The target is a non-specific serine/threonine protein kinase from Tylenchina, possibly just one domain of it.

Target sequence: MSTGVVNPTTKEFICGVKYRLIRKIGSGSFGDIYLGINITNGEEVAVKIESSKARHPQLLYESKVYKILQGGVGIPHIRWYGVERDFNILVMDLLGPSLEDLFICSRRFTMKTVLMLADQMIGRIEYVHVKNFIHRDIKPDNFLMGIGRHCNKLFLIDFGLAKKFRDSRTRAHIAYARTRT

Starting nanobody, numbered sequentially along the chain: QVQLQESGGGLVQAGGSLRLSCAASGRTDSIDAMGWFRQAPGKEREFVATVYFEDDSKVYADFVKGRFTLSRDNAKNMVYLQMNSLKPEDTAVYYCGARTGAGTAVLGIGDAYWGQGTQVTVSS

Folding the sequences together gives this model.
């Protein structure tokens, strides 16, 4: 039986009933990212945590954007969102290194790999635009490789700054772009 | 490149104990997590316990409820699962798993290494 709720910087933090935080694996401008594990089935997850008292809280909005985008290729699955104690918490698919991480590690890409990644990046951005959103923070840090059987699949993350299109001209533009491809 | 060998399985009466062992060999320096999963006939593979090598933190499945204890011997690349108060429901093939390299494999999903399994049978 768990010993209760503690802050996310301790080893005993469990959120969403079943997701125990293990250790911090990254930081973003809007909060920390932890490795978590589902204690019922052993599945590892990513847990994004933001103080509910943050100057510009974005995690709830980001979770709503993810829900709208669900089902798209290269869009991580959201597993749970909630507020526990003083934290906004988003549980999602665990992903691999970002393109930025891979460049820092001096990994060499073949031309075939470069073209494959570029094609996937364009596809991810196009999907978001078809859903009437502009990501507004496109950079290598926000494209992550998948893990395991998805290790060749590129995922787009960090929708906290995404902005929705509103008018019929935007929809006409989107329709025109689809007929061109 | 990593090879895993389980041992210690067998037949035991309900309430009894068994100690499973998993030996890792090959390129073991890159292992950053090891753990145990189990699979009963006709059921999906089920998480039991994991230890993360960076900080020696251990995570147990909810059904364990303090009955199982995971430990490791760093010098020998060995992981042990002490199973006490065994129930017939614990009957399964127990698999040792290992993950190597940061961000390249997820224990239970992806590019983890697995042993062949060891049978545990708990009679009532």

All structures and outcomes here are a model's predictions, and none has been measured in the lab.

## Candidate 1: Y52K

Replacing Y52 in the nanobody's CDR2 with lysine decreases predicted affinity. The tyrosine lies against the target's I22, L35 and E44, and hydrogen-bonds to E44. With lysine, the model finds no convincing placement for the binder. A positive charge might seem to suit E44, but a thin, flexible chain probably cannot cover the hydrophobic residues as a ring does.

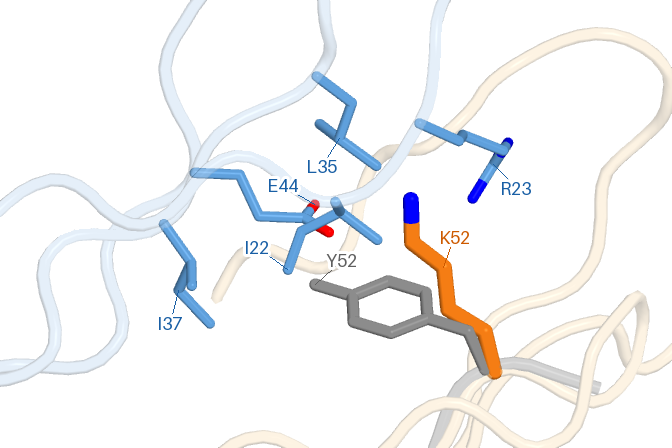
Y52K laid onto the earlier pose near target I22, L35 and E44, with the old side chain gray, the new one orange and target residues blue. Only one of the repeated predictions is pictured each time, with dashes for its possible hydrogen bonds; a bond that most other predictions lack is treated as absent in the text.

## Candidate 2: L107G and I109G

With two CDR3 replacements, L107G and I109G, the nanobody is a better predicted binder, and this becomes the working design. Neither large side chain had a steady target contact, while the glycines brush the target's L94 and I147, respectively. The pose shifts: binder framework residue F37 now meets target G42, and binder K58 loses its backbone hydrogen bond to target R20. Shedding bulk may let the loop settle closer, though the two replacements cannot be judged separately.

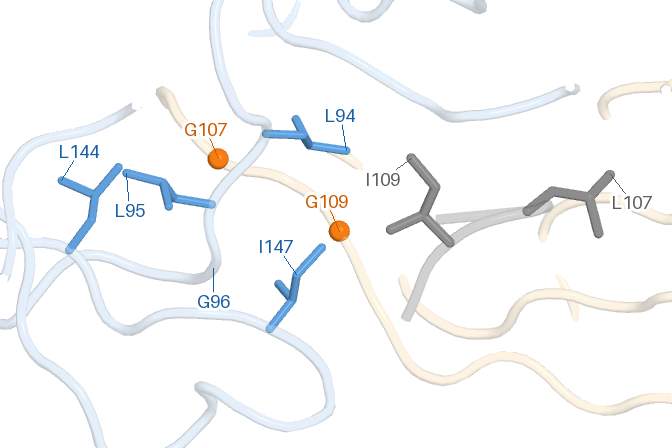
L107G and I109G near target L94, L95 and I147, with the old binder laid onto the new pose.

## Candidate 3: E54I

E54I, in CDR2, is far inferior to the working design by the score. The glutamate rests against the target's R23 and forms a salt bridge with it. Isoleucine offers that arginine no charge, and the complex is no longer modelled with confidence, suggesting that the pair helps anchor the loop.

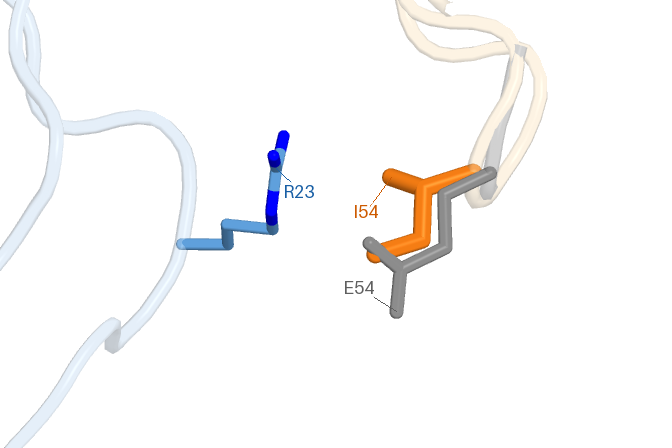
E54I laid onto the earlier pose beside target R23.

## Candidate 4: G109E

Predicted affinity falls when CDR3 takes the replacement G109E. The glycine only grazes the target's I147, and the glutamate version has no reliable pose. A charged side chain may be unwelcome by this hydrophobic residue, or the loop may need glycine's small size and flexibility.

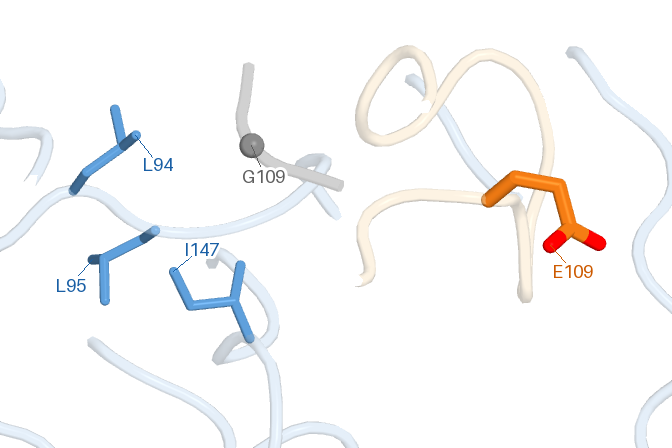
G109E laid onto the earlier pose near target L94, L95 and I147.

## Candidate 5: R99Y

The CDR3 replacement R99Y makes a much poorer predicted binder. The arginine lies against the target's E44 and forms a salt bridge with it, although it also sits near the like charge of target R23. Tyrosine removes both the repulsion and the attraction, and no dependable pose remains. The salt bridge appears to be worth more than the repulsion costs.

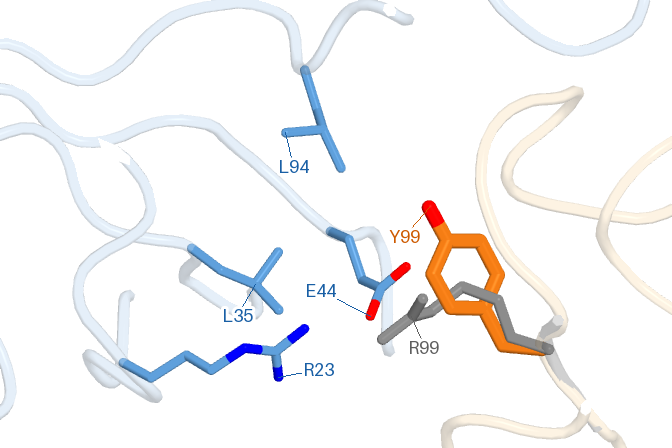
R99Y laid onto the earlier pose near target R23 and E44.

## Candidate 6: R99Y and G108A

Combining R99Y with G108A, also in CDR3, sharply decreases predicted affinity. Binder G108 has no consistent target contact in the working design, and the model cannot place the new variant with confidence. Since R99Y alone does similar damage, we learn only that the alanine does not make up for losing the arginine that pairs with target E44.

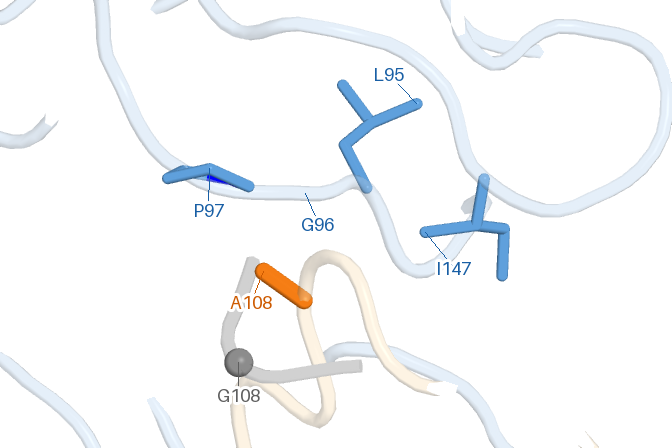
G108A laid onto the earlier pose near target L95, G96, P97 and I147.

## Candidate 7: Y52H and S57K

Two CDR2 replacements, Y52H and S57K, give a design that is far inferior by the score. Binder Y52 covers the target's I22 and L35 and hydrogen-bonds to E44, while binder S57 just reaches target I22. With histidine and lysine, the pose becomes uncertain. Both changes border the same hydrophobic patch, and either could be responsible.

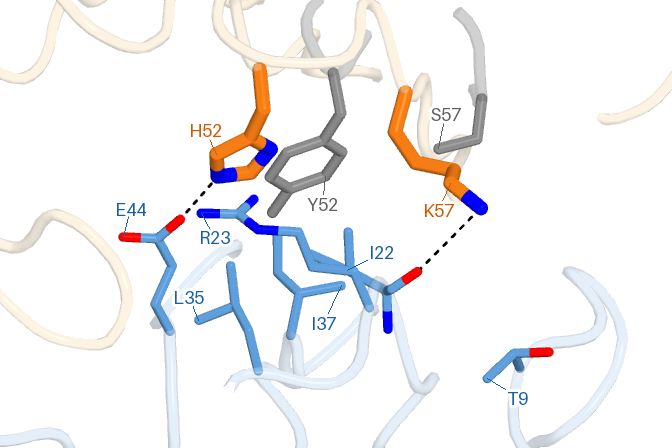
Y52H and S57K near target I22, L35 and E44.

## Candidate 8: Y52H

On its own, Y52H also lowers predicted affinity steeply. Again there is no trustworthy pose, so the histidine is enough to account for the previous result, and the effect of S57K remains unknown. Histidine is aromatic and can hydrogen-bond, but it is shorter and more polar than tyrosine. It probably cannot both cover the target's I22 and L35 and reach E44.

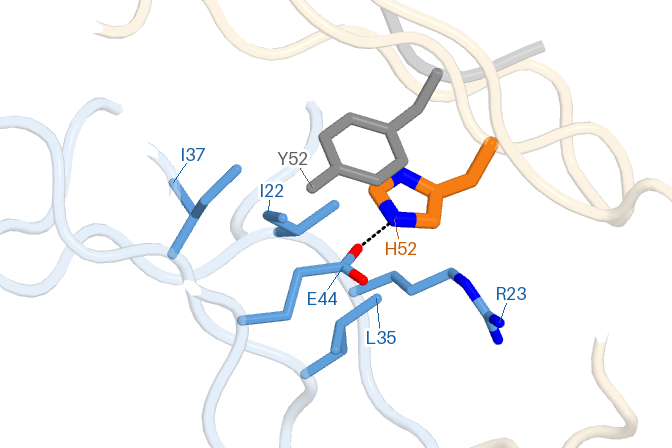
Y52H near target I22, L35 and E44.

## Candidate 9: G103E

Introducing G103E in CDR3 yields a poorer predicted binder. The glycine has no steady target contact, whereas the glutamate gains a salt bridge with the target's R23, so the contacts do not explain the decline. One possibility is that the loop pays for its lost flexibility while gaining little from an arginine that already has binder E54 as a partner.

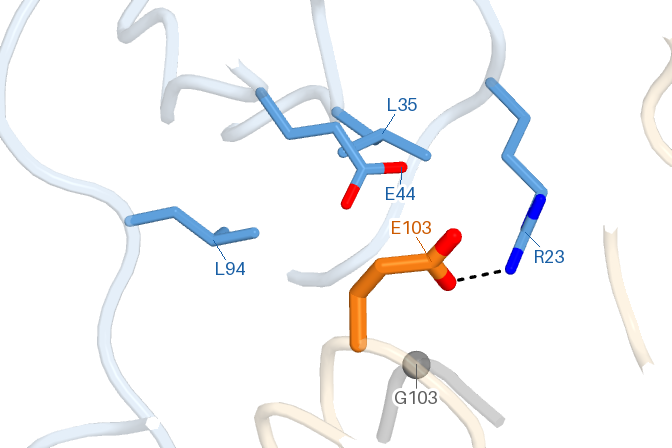
G103E near target R23 and E44, with the old binder laid onto the new pose.

## Candidate 10: D32Y

Predicted affinity increases with D32Y in CDR1, and this candidate becomes the working design. The aspartate made only glancing contact with the target's R23. Tyrosine leans against target E44 and hydrogen-bonds to it, joining binder Y52 and R99 around that glutamate. A neutral hydrogen-bond donor with a broad ring plausibly suits this spot better than a second acid does. Elsewhere, binder T104 gains a hydrogen bond to target D101, which may also contribute.

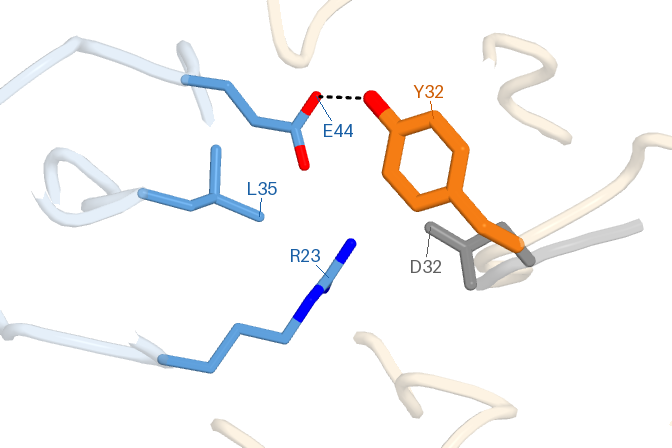
D32Y near target R23, L35 and E44.

## Candidate 11: Y52F and G109L

Pairing Y52F in CDR2 with G109L in CDR3 produces a much poorer predicted binder. Phenylalanine lacks the hydroxyl that Y52 offers the target's E44. Binder G109 now makes a backbone-to-backbone hydrogen bond with target L95, a close approach that leucine could crowd. The model settles on no clear pose, and the loss cannot be assigned to either replacement alone.

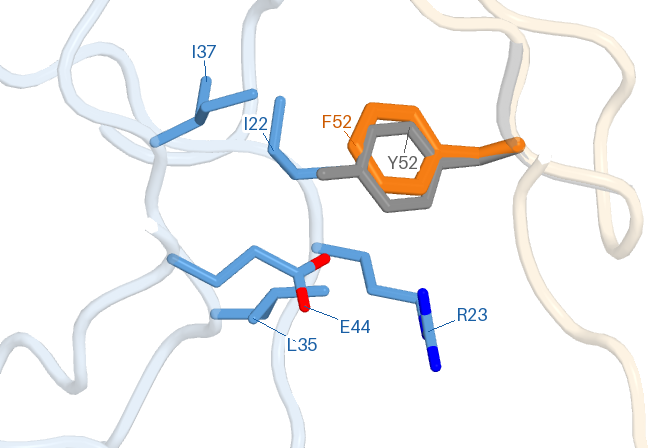
Y52F laid onto the earlier pose near target I22, L35 and E44.

## Candidate 12: R99I

With R99I in CDR3, predicted affinity drops a long way. Isoleucine is too short to mimic arginine and cannot keep its salt bridge with the target's E44, and confidence in the pose is lost. Tyrosine fared similarly here, which points to a need for a long, positive side chain, even with binder Y32 now also engaging that glutamate.

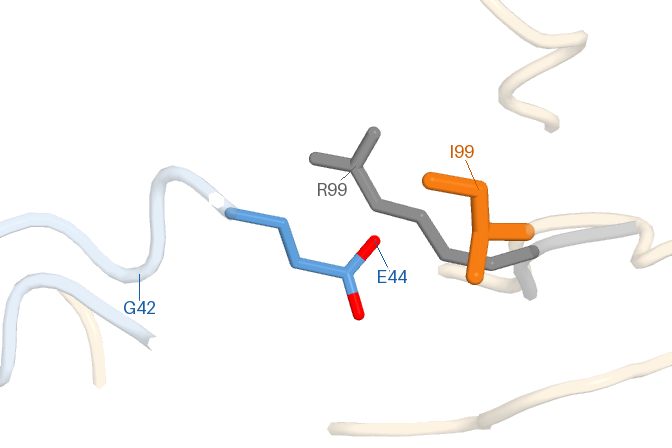
R99I laid onto the earlier pose near target G42 and E44.

## Candidate 13: T104K

The CDR3 replacement T104K leaves predicted affinity about the same, so the working design keeps threonine. That threonine hydrogen-bonds to D101, in a helix of the target. Lysine only skims target D101 and I25, forming no salt bridge despite the opposite charges. The hydrogen bond therefore seems to carry little of the interface.

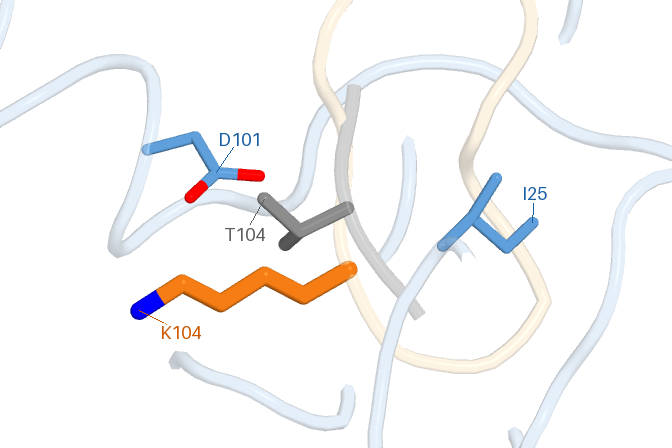
T104K near target I25 and D101.

## Candidate 14: Y52F and A105W

Together, Y52F in CDR2 and A105W in CDR3 are inferior by the score. The pose shifts, and the phenylalanine lies against the target's E44 without tyrosine's hydrogen bond or its packing on I22 and L35. Alanine lightly touched target I25, G26 and I33, while tryptophan ends up grazing target G42.

Binder G103 gains a backbone hydrogen bond to target E44, but three other CDR3 contacts disappear: T104 with target D101, V106 with target L144, and G109 with the backbone of target L95. Tryptophan may be too large for alanine's spot, although the missing hydroxyl could also drive the rearrangement.

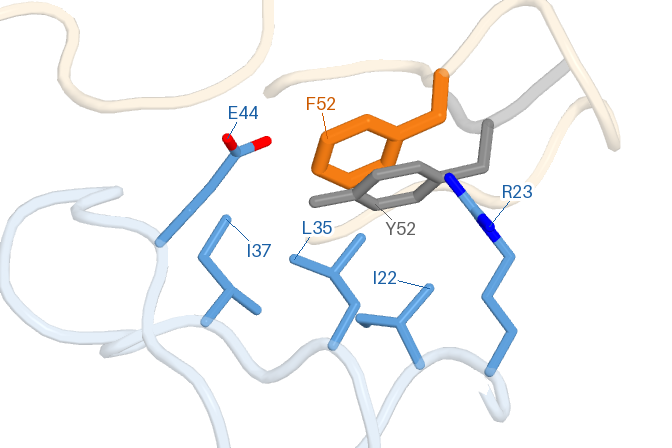
Y52F near target I22, L35 and E44.

## Candidate 15: S57I

S57I, in CDR2, makes a better predicted binder and is carried forward. Serine scarcely reached the target's I22, whereas isoleucine packs against it, likely extending the hydrophobic contact that binder Y52 already makes there. The neighboring binder residue, K58, also regains its backbone hydrogen bond to target R20.

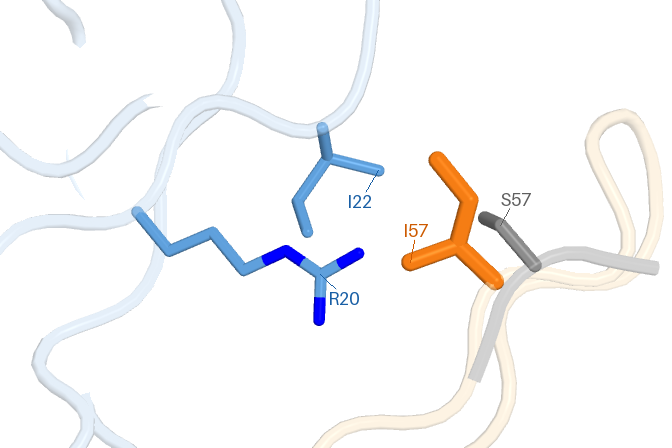
S57I near target R20 and I22.

## The final design

The best design carries D32Y, S57I, L107G and I109G. It is far superior to the starting nanobody by the score, and its interface is predicted with moderate confidence.

Final sequence: QVQLQESGGGLVQAGGSLRLSCAASGRTDSIYAMGWFRQAPGKEREFVATVYFEDDIKVYADFVKGRFTLSRDNAKNMVYLQMNSLKPEDTAVYYCGARTGAGTAVGGGGDAYWGQGTQVTVSS

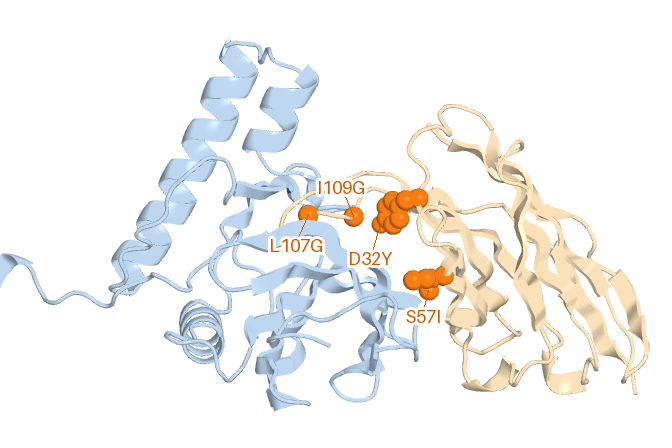
The whole final complex, with the target pale blue, the binder pale orange and side chains that differ from the start as orange spheres.

## What this target wants

The predictions favor a binder that surrounds the target's E44, with arginine at position 99 for a salt bridge and tyrosines at 32 and 52 for hydrogen bonds. They also favor an acid at binder position 54, opposite target R23.

The target's strand residues I22, L35 and I37 call for hydrophobic cover, supplied by binder Y52 and I57. Binder F47 and V59 extend that cover over target I37 and I39, though neither was varied.

In CDR3, the model favors a slim loop with glycines at 107 and 109, introduced as a pair. In the final pose, binder G108 and G109 hydrogen-bond to the backbone of target L95, and binder A105 to that of target I25. Binder V106 nestles against target I33, L144 and I157.

On these predictions, avoid removing the charges at binder positions 54 and 99, replacing Y52, or adding glutamate at 103 or 109. Bulky residues at 105 and 109 are also suspect, though they were introduced only alongside Y52F. Position 104 tolerates threonine or lysine.